# Substitutions at a nanobody interface with a phage head morphogenesis protein

A loop phenylalanine, accompanied by two helical leucines, marks the binding site on the target, a phage head morphogenesis domain-containing protein. The binder, a nanobody, meets it mainly through CDR3, while CDR1 lies against the target's C-terminal tail.

Target sequence: MEITLESIAPNASLTKWYREQMQGMMDEMRSDLIQDVVKPMRSEIAMDGILDWMGHVIDGLVSRWQDRLDKLSTQVAQEVVGKAKTNYDKRLLGILRKRGFTVNFRPTKYMEDQAQIALGENVALIKSIGNEYLDKVRSAVWRSVKNGYDVESLIKQLKEIDGVTDRRAKNIAKDQTAKLNQAFENARAEELGITEAYWLHSHAGKTFRQSHVKANGTRFNIKEGLFLDGKWTNTGIEINCRCRKKLIIEIPESMA

Starting binder: QVQLQESGGGLVQPGGSLRLSCAASGSILSYDSMGWYRQPPGKQREWVATIKNDGKTDYADSVKGRFAISRDNAKNTVYLQMNDLKPEDTAVYYCNAKFRILESWGQGTQVTVSS

Here is the predicted structure of the unmutated complex.
Amino acid sequence: MEITLESIAPNASLTKWYREQMQGMMDEMRSDLIQDVVKPMRSEIAMDGILDWMGHVIDGLVSRWQDRLDKLSTQVAQEVVGKAKTNYDKRLLGILRKRGFTVNFRPTKYMEDQAQIALGENVALIKSIGNEYLDKVRSAVWRSVKNGYDVESLIKQLKEIDGVTDRRAKNIAKDQTAKLNQAFENARAEELGITEAYWLHSHAGKTFRQSHVKANGTRFNIKEGLFLDGKWTNTGIEINCRCRKKLIIEIPESMA
Amino acid sequence: QVQLQESGGGLVQPGGSLRLSCAASGSILSYDSMGWYRQPPGKQREWVATIKNDGKTDYADSVKGRFAISRDNAKNTVYLQMNDLKPEDTAVYYCNAKFRILESWGQGTQVTVSS
Repeated sequence: MEITLESIAPNASLTKWYREQMQGMMDEMRSDLIQDVVKPMRSEIAMDGILDWMGHVIDGLVSRWQDRLDKLSTQVAQEVVGKAKTNYDKRLLGILRKRGFTVNFRPTKYMEDQAQIALGENVALIKSIGNEYLDKVRSAVWRSVKNGYDVESLIKQLKEIDGVTDRRAKNIAKDQTAKLNQAFENARAEELGITEAYWLHSHAGKTFRQSHVKANGTRFNIKEGLFLDGKWTNTGIEINCRCRKKLIIEIPESMA
Repeated sequence: QVQLQESGGGLVQPGGSLRLSCAASGSILSYDSMGWYRQPPGKQREWVATIKNDGKTDYADSVKGRFAISRDNAKNTVYLQMNDLKPEDTAVYYCNAKFRILESWGQGTQVTVSS
């Protein structure tokens, strides 16, 4: 007997939390920069040796922030992966309980491997956005020095950098929480003996691939995916893909 | 929906016997295993016995030699024969069916062993 399960969307609160962690990290760096560079530059513009002083302060800030970034990237990545797993399992258990089942999910090598892959990927992404911020901030400071210690231009550039990195943090959080949701879904589907699903096209993206729209409602093998646009693909794999799936579980009729 | 229905519980004196039954709504051979659990008053639910699809049985140490799990495939029923009952066997007994990691439970039947 076949039962089609409701699709499970990524947790919106987790997506927001992840974005806020990355932005909070950069907000701390900005606060340090304002105190240690911007305020002194505004009040001491004619000071002898200001270039050497700024070089020392900037190098110290960058070194301290890189150390902090290494630690925080691991901590935040571990937490987003753990929360994504917990949120997925809670939702899946709720769906199964409504149908009269209980489940005792166990750690599996496949689940641990998926979590480890996602951990490494998210550490790299958090480091990348943090290093992008540092590089842009350093460049903006030296541009201000080159332009006669123009503090107002520096402040304007810092606001622009904040906008760019916030947009990237939003995209990382949305994309990575969607990918985590798919990875843990696939791991739990394997543990449940689920091999097939219905493709569910999401209208949440800004751009719709017509092949993915036409795939909506198609039954497919979860490991194989679908052959779309001249290649094999799957739900949530492609850039900006927000497609999901409805898992098909086979159970004994005596349990239905 | 009721999938598993226990029966056969009741009051019995120490040293006595009871046979519990668990009727399934469909073929019991489609499960990976069926079994019995019990929840003594004020304690956590504990495993008692299992019968696998291939007919192999296993028991908790506390009931080995006194309890026997069996099945009747034609009646889609699993049994727990409980002999030499002791006051510590007093509990609500639950039937359980497993398919892969999915589990289904009955409502339970009370067994009371008192002098």

All structures and binding effects described here are computed predictions, not experimental findings. Numbering runs sequentially along each chain, without an antibody scheme, and residues belong to the binder unless assigned to the target. Each variant is compared with its parent, the best design so far.

## 1. Y31N/L102E

In CDR1, Tyr31 hydrogen-bonds to target Ser254 and touches target Met255. In CDR3, Leu102 rests among target Leu96, Phe101 and Leu192. The complex bearing Y31N/L102E is likely looser than the parent's. No reliable binding geometry emerges, but a carboxylate would plausibly be costly among these nonpolar side chains.

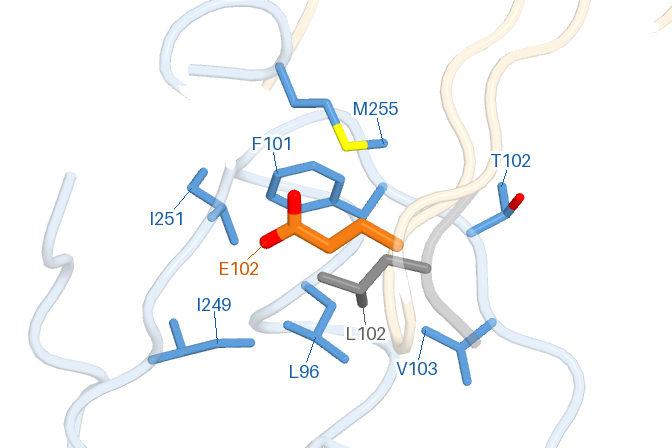
L102E on the parent's pose, old side chain gray and new orange, with target residues including Leu96 and Phe101 in blue. Here and below, any dashes link polar atoms that lie close in one sampled model; the text follows the consensus of the predictions, so the two can differ.

## 2. Y31N/L102A

Asparagine again replaces Tyr31 at the target's tail, while alanine replaces Leu102 in the hydrophobic patch. Y31N/L102A is predicted to be unfavorable for binding. The binder's placement is uncertain. Since neither substitution adds charge, lost packing is a reasonable explanation.

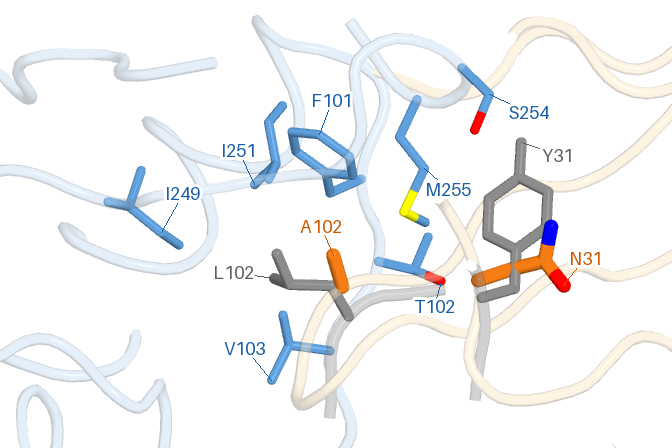
Y31N/L102A overlaid on the parent's pose, with target Phe101, Ser254 and Met255.

## 3. R100L

Arg100 in CDR3 lies against target Gly193 and hydrogen-bonds to its backbone. R100L is expected to make the binder bind worse. The new contacts are unresolved, but a leucine side chain cannot donate that hydrogen bond.

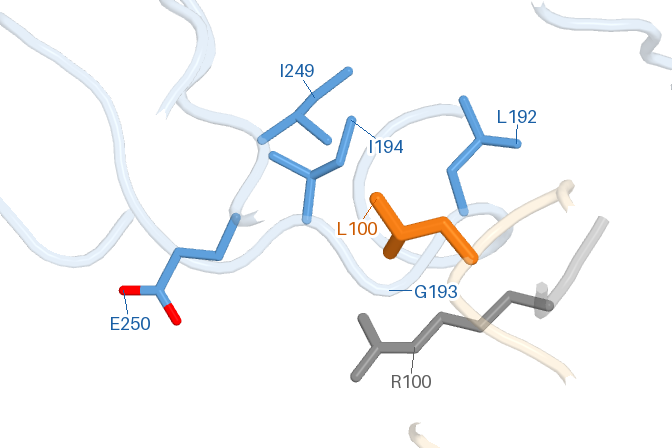
R100L beside target Leu192, Gly193 and Ile194.

## 4. L102M

Here Leu102 changes alone, amid target Leu96, Phe101 and Leu192. The predicted affinity conferred by L102M trails that of the parent. No dependable pose results. Methionine is hydrophobic but unbranched and more flexible, suggesting that shape also matters here.

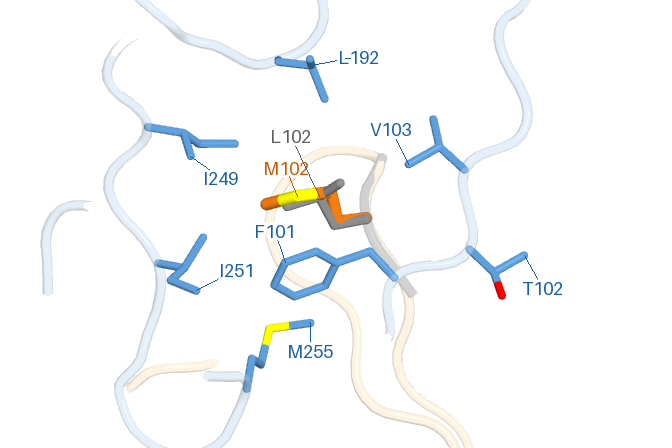
L102M among target Phe101, Leu192 and Ile249.

## 5. Y31D/F99M

Phe99 in CDR3 contacts target Pro252 and Met255, joining Tyr31 at the tail. The complex bearing Y31D/F99M is likely looser than the parent's. Its geometry is uncertain; removing two aromatic rings may leave the tail too little surface to rest on.

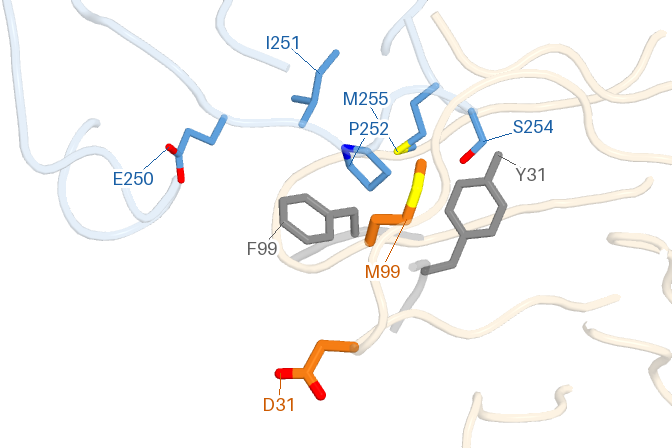
Y31D/F99M overlaid on the parent's pose, with target Pro252, Ser254 and Met255.

## 6. S30G/F99Y

Ser30 in CDR1 and Phe99 both touch target Pro252. S30G/F99Y is computed to be unfavorable for binding. With no clear pose, the cause remains open: glycine could loosen the loop, or tyrosine's hydroxyl could fit the nonpolar contact poorly.

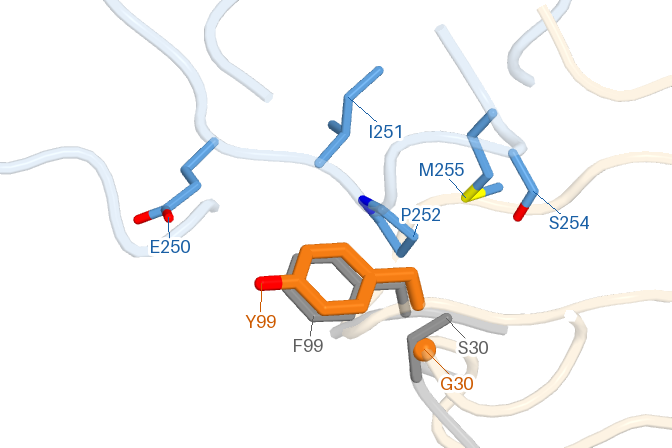
S30G/F99Y near target Ile251, Pro252 and Ser254.

## 7. R100I

Isoleucine now replaces the arginine that bonds to target Gly193. R100I is predicted to make the binder bind worse. As with leucine, no convincing arrangement appears, suggesting that aliphatic bulk cannot stand in for arginine's reach and polarity.

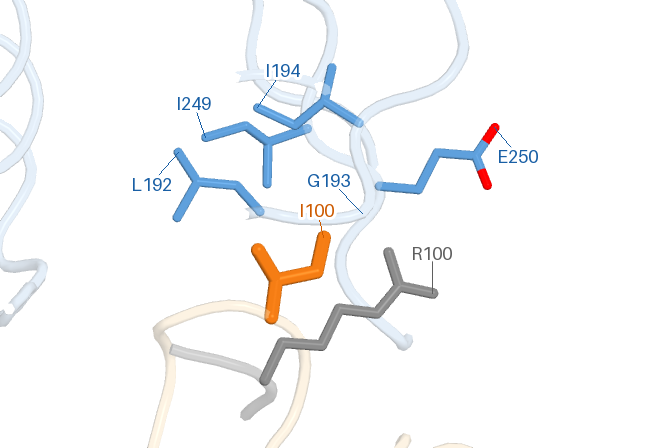
R100I beside target Gly193, Ile194 and Glu250.

## 8. I101K

Ile101 in CDR3 contacts target Val103, Phe105, Glu191 and Leu192. The predicted affinity conferred by I101K far exceeds that of the parent, and the substitution is carried forward.

Lysine lies against target Glu191, whose negative charge may outweigh repulsion from nearby target Arg106. Elsewhere, Val2 gains contact with target Phe101 and Met255, and Ser27 forms a backbone hydrogen bond with target Ser254, while Gln3 and Ser25 lose tail contacts. This rearrangement may also contribute.

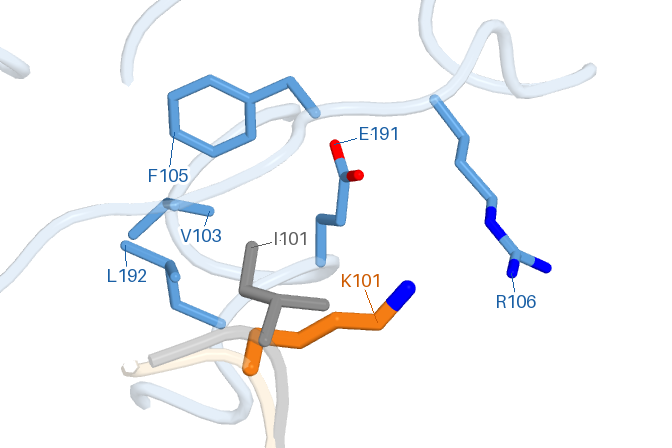
I101K with target Val103, Arg106 and Glu191.

## 9. S104V

Ser104 in CDR3 hydrogen-bonds to the backbone of target Gly100. The complex bearing S104V is likely tighter than the parent's, so this variant becomes the parent. Valine settles against target Phe101. Covering that ring apparently repays the loss of both the hydrogen bond and a contact between Leu102 and target Ile249.

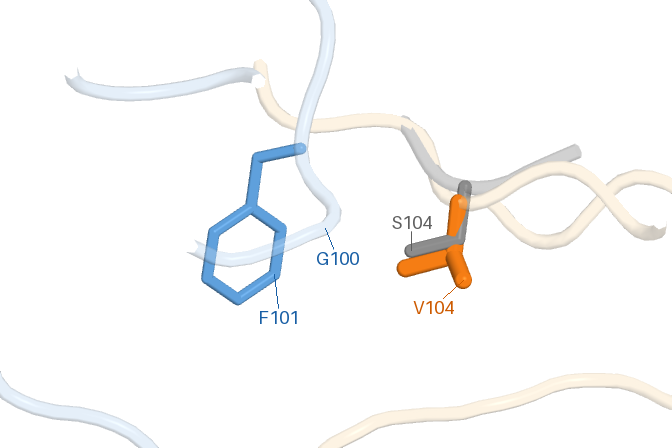
S104V beside target Gly100 and Phe101.

## 10. Y31L/L102I

In this parent, Tyr31 touches target Met255 and Leu102 touches target Phe101. Y31L/L102I is predicted to be unfavorable for binding. Both contacts persist; Leu31 adds target Pro252, and Ile102 adds target Ile249 and Met255. However, Ser30 loses its hold on target Ser254 and Met255, so the extra packing may come at the expense of the tail's fit.

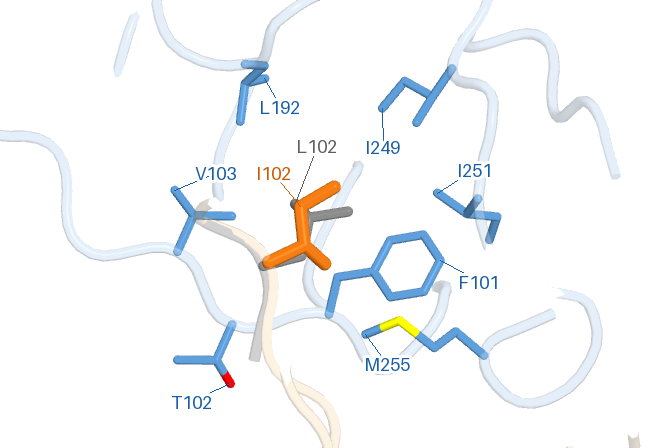
L102I among target Phe101, Ile249 and Met255.

## 11. F99I

Phe99 now spans target Ile251, Pro252 and Met255. F99I is expected to make the binder bind far worse. Isoleucine reaches only target Ile251, and Ser27 and Ser30 lose hydrogen bonds to target Ser254. The broad phenyl ring probably helps position the tail for CDR1.

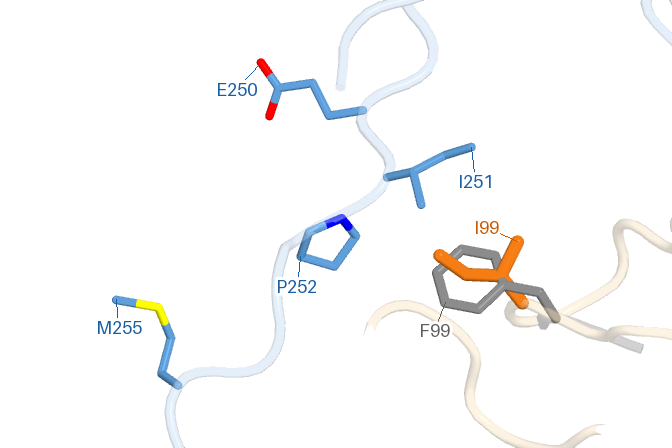
F99I with target Ile251, Pro252 and Met255.

## 12. Y31N

Tyr31, resting on target Met255, now changes alone. The computed affinity conferred by Y31N falls far below that of the parent. Asparagine makes no lasting contact, the binder shifts, and Ser27 loses its contacts with target Ser254. New contacts elsewhere do not compensate, suggesting that tyrosine's bulk helps seat CDR1.

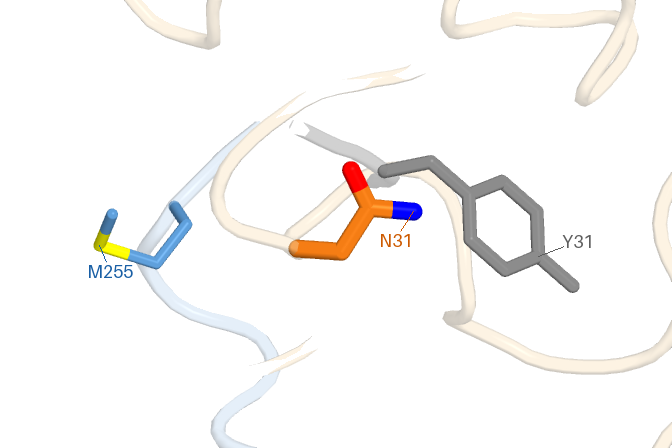
Y31N with target Met255.

## 13. S30H/F99G

Ser30 hydrogen-bonds to target Ser254 and, like Phe99, touches target Pro252 and Met255. The complex bearing S30H/F99G is likely much looser than the parent's. No trustworthy pose remains. Losing the ring could suffice, given F99I, although histidine may also crowd the tail.

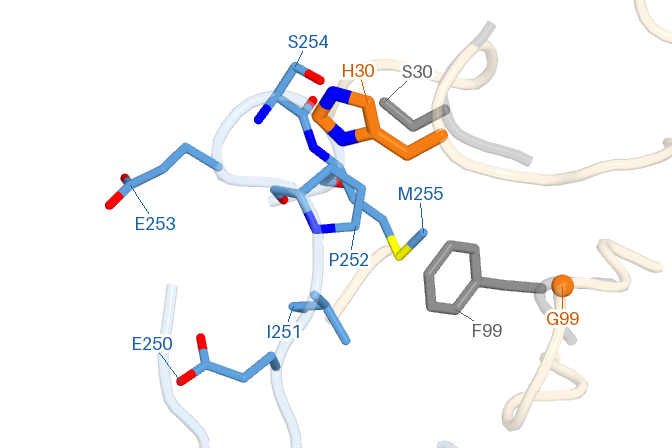
S30H/F99G overlaid on the parent's pose, with target Pro252, Ser254 and Met255.

## 14. G26F/E103N

Gly26 in CDR1 only grazes the target's tail. Glu103 in CDR3 pairs backbone to backbone with target Thr102 and hydrogen-bonds to target Asn104. G26F/E103N is predicted to be favorable for binding, and both substitutions are kept.

Phe26 finds no steady partner, and Asn103 retains only the backbone pairing. Gln1 and Val2 gain contacts with target Arg99 and Gly100, including a backbone hydrogen bond, as several tail contacts disappear. The substituted residues' own contacts do not explain the gain, and neither can be credited alone.

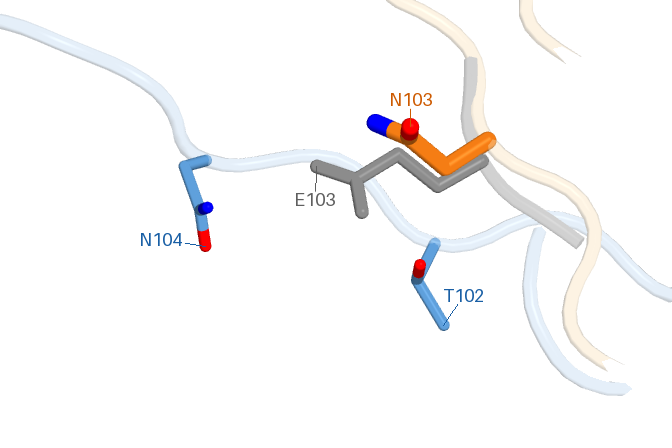
E103N beside target Thr102 and Asn104.

## 15. F99K/L102M

Phe99 now contacts target Ile251 and Pro252, while Leu102 sits among target Leu96, Phe101, Leu192 and Ile249. F99K/L102M is expected to make the binder bind far worse. Lysine merely brushes target Glu250, methionine trades target Leu96 for target Val103, and Arg100 loses its bond to target Gly193. Earlier single substitutions at these positions suggest that both changes contribute.

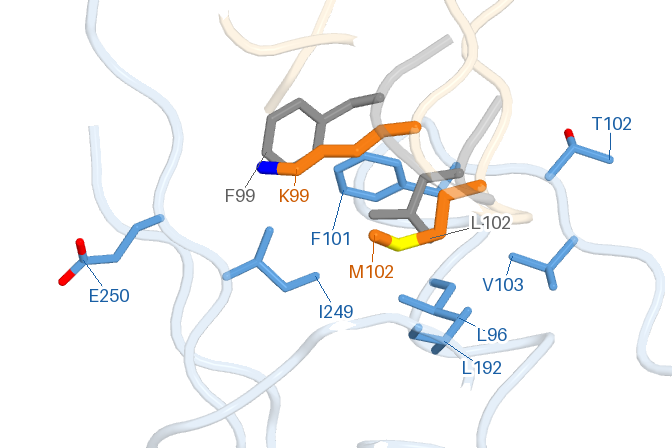
F99K/L102M with target Leu96, Phe101, Leu192 and Glu250.

## 16. F99A/K101R

Phe99 rests on target Ile251 and Pro252, and in this parent Lys101 forms a salt bridge with target Glu191. The predicted affinity conferred by F99A/K101R trails the parent's by a wide margin. The binder cannot be placed reliably. Arginine preserves the charge, making the missing ring the likelier cause, though the effects are not separated.

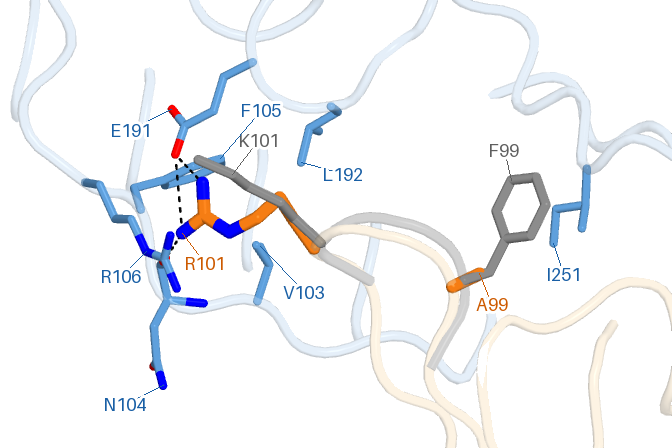
F99A/K101R with target Arg106, Glu191 and Ile251.

## 17. L29I

Leu29 in CDR1 makes only glancing contact with target Ser254 and Met255. The complex bearing L29I is likely about as tight as that of the parent, which is retained. Isoleucine similarly skims target residues Glu253 to Met255, so the change in branching probably matters little.

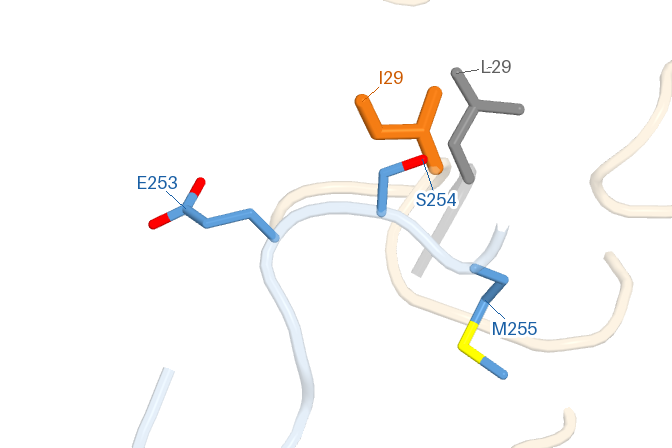
L29I near target Glu253, Ser254 and Met255.

## What the target asks of a binder

The best design overall is variant 14, which carries G26F/I101K/E103N/S104V. It has a confidently modelled interface and is predicted to bind far better than the starting nanobody.

Final binder: QVQLQESGGGLVQPGGSLRLSCAASFSILSYDSMGWYRQPPGKQREWVATIKNDGKTDYADSVKGRFAISRDNAKNTVYLQMNDLKPEDTAVYYCNAKFRKLNVWGQGTQVTVSS

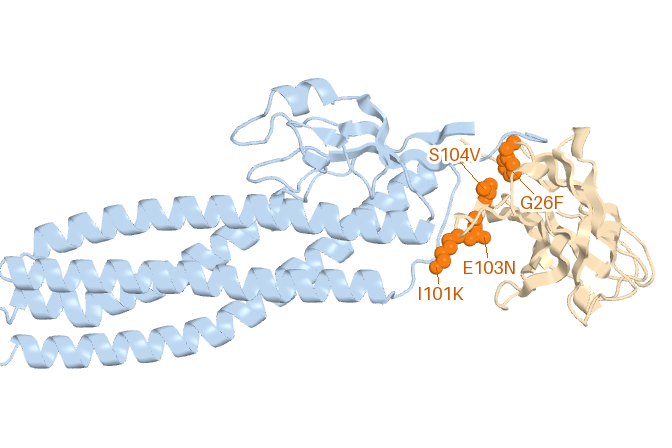
The final complex, target pale blue and binder pale orange, with the G26F/I101K/E103N/S104V side chains as orange spheres.

The predictions favor an interface carried by CDR3. Its nonpolar contacts are Phe99 against target Ile251 and Pro252, Leu102 in the patch around target Phe101, and Val104 on that same ring. Between them lie two long, basic side chains: Arg100 bonds to the backbone of target Gly193, and Lys101 pairs with target Glu191. Backbone hydrogen bonds join Asn103 to target Thr102 and Val2 to target Arg99. In CDR1, the bulky Tyr31 is preferred, while position 29 accepts leucine or isoleucine. G26F and E103N are supported only as a pair.

The predictions argue against removing the phenyl ring at position 99, placing a small polar residue at 31, or putting leucine or isoleucine at 100. At 102, even the conservative change to methionine is disfavored, suggesting that a side chain must match this target's shape as well as its chemistry.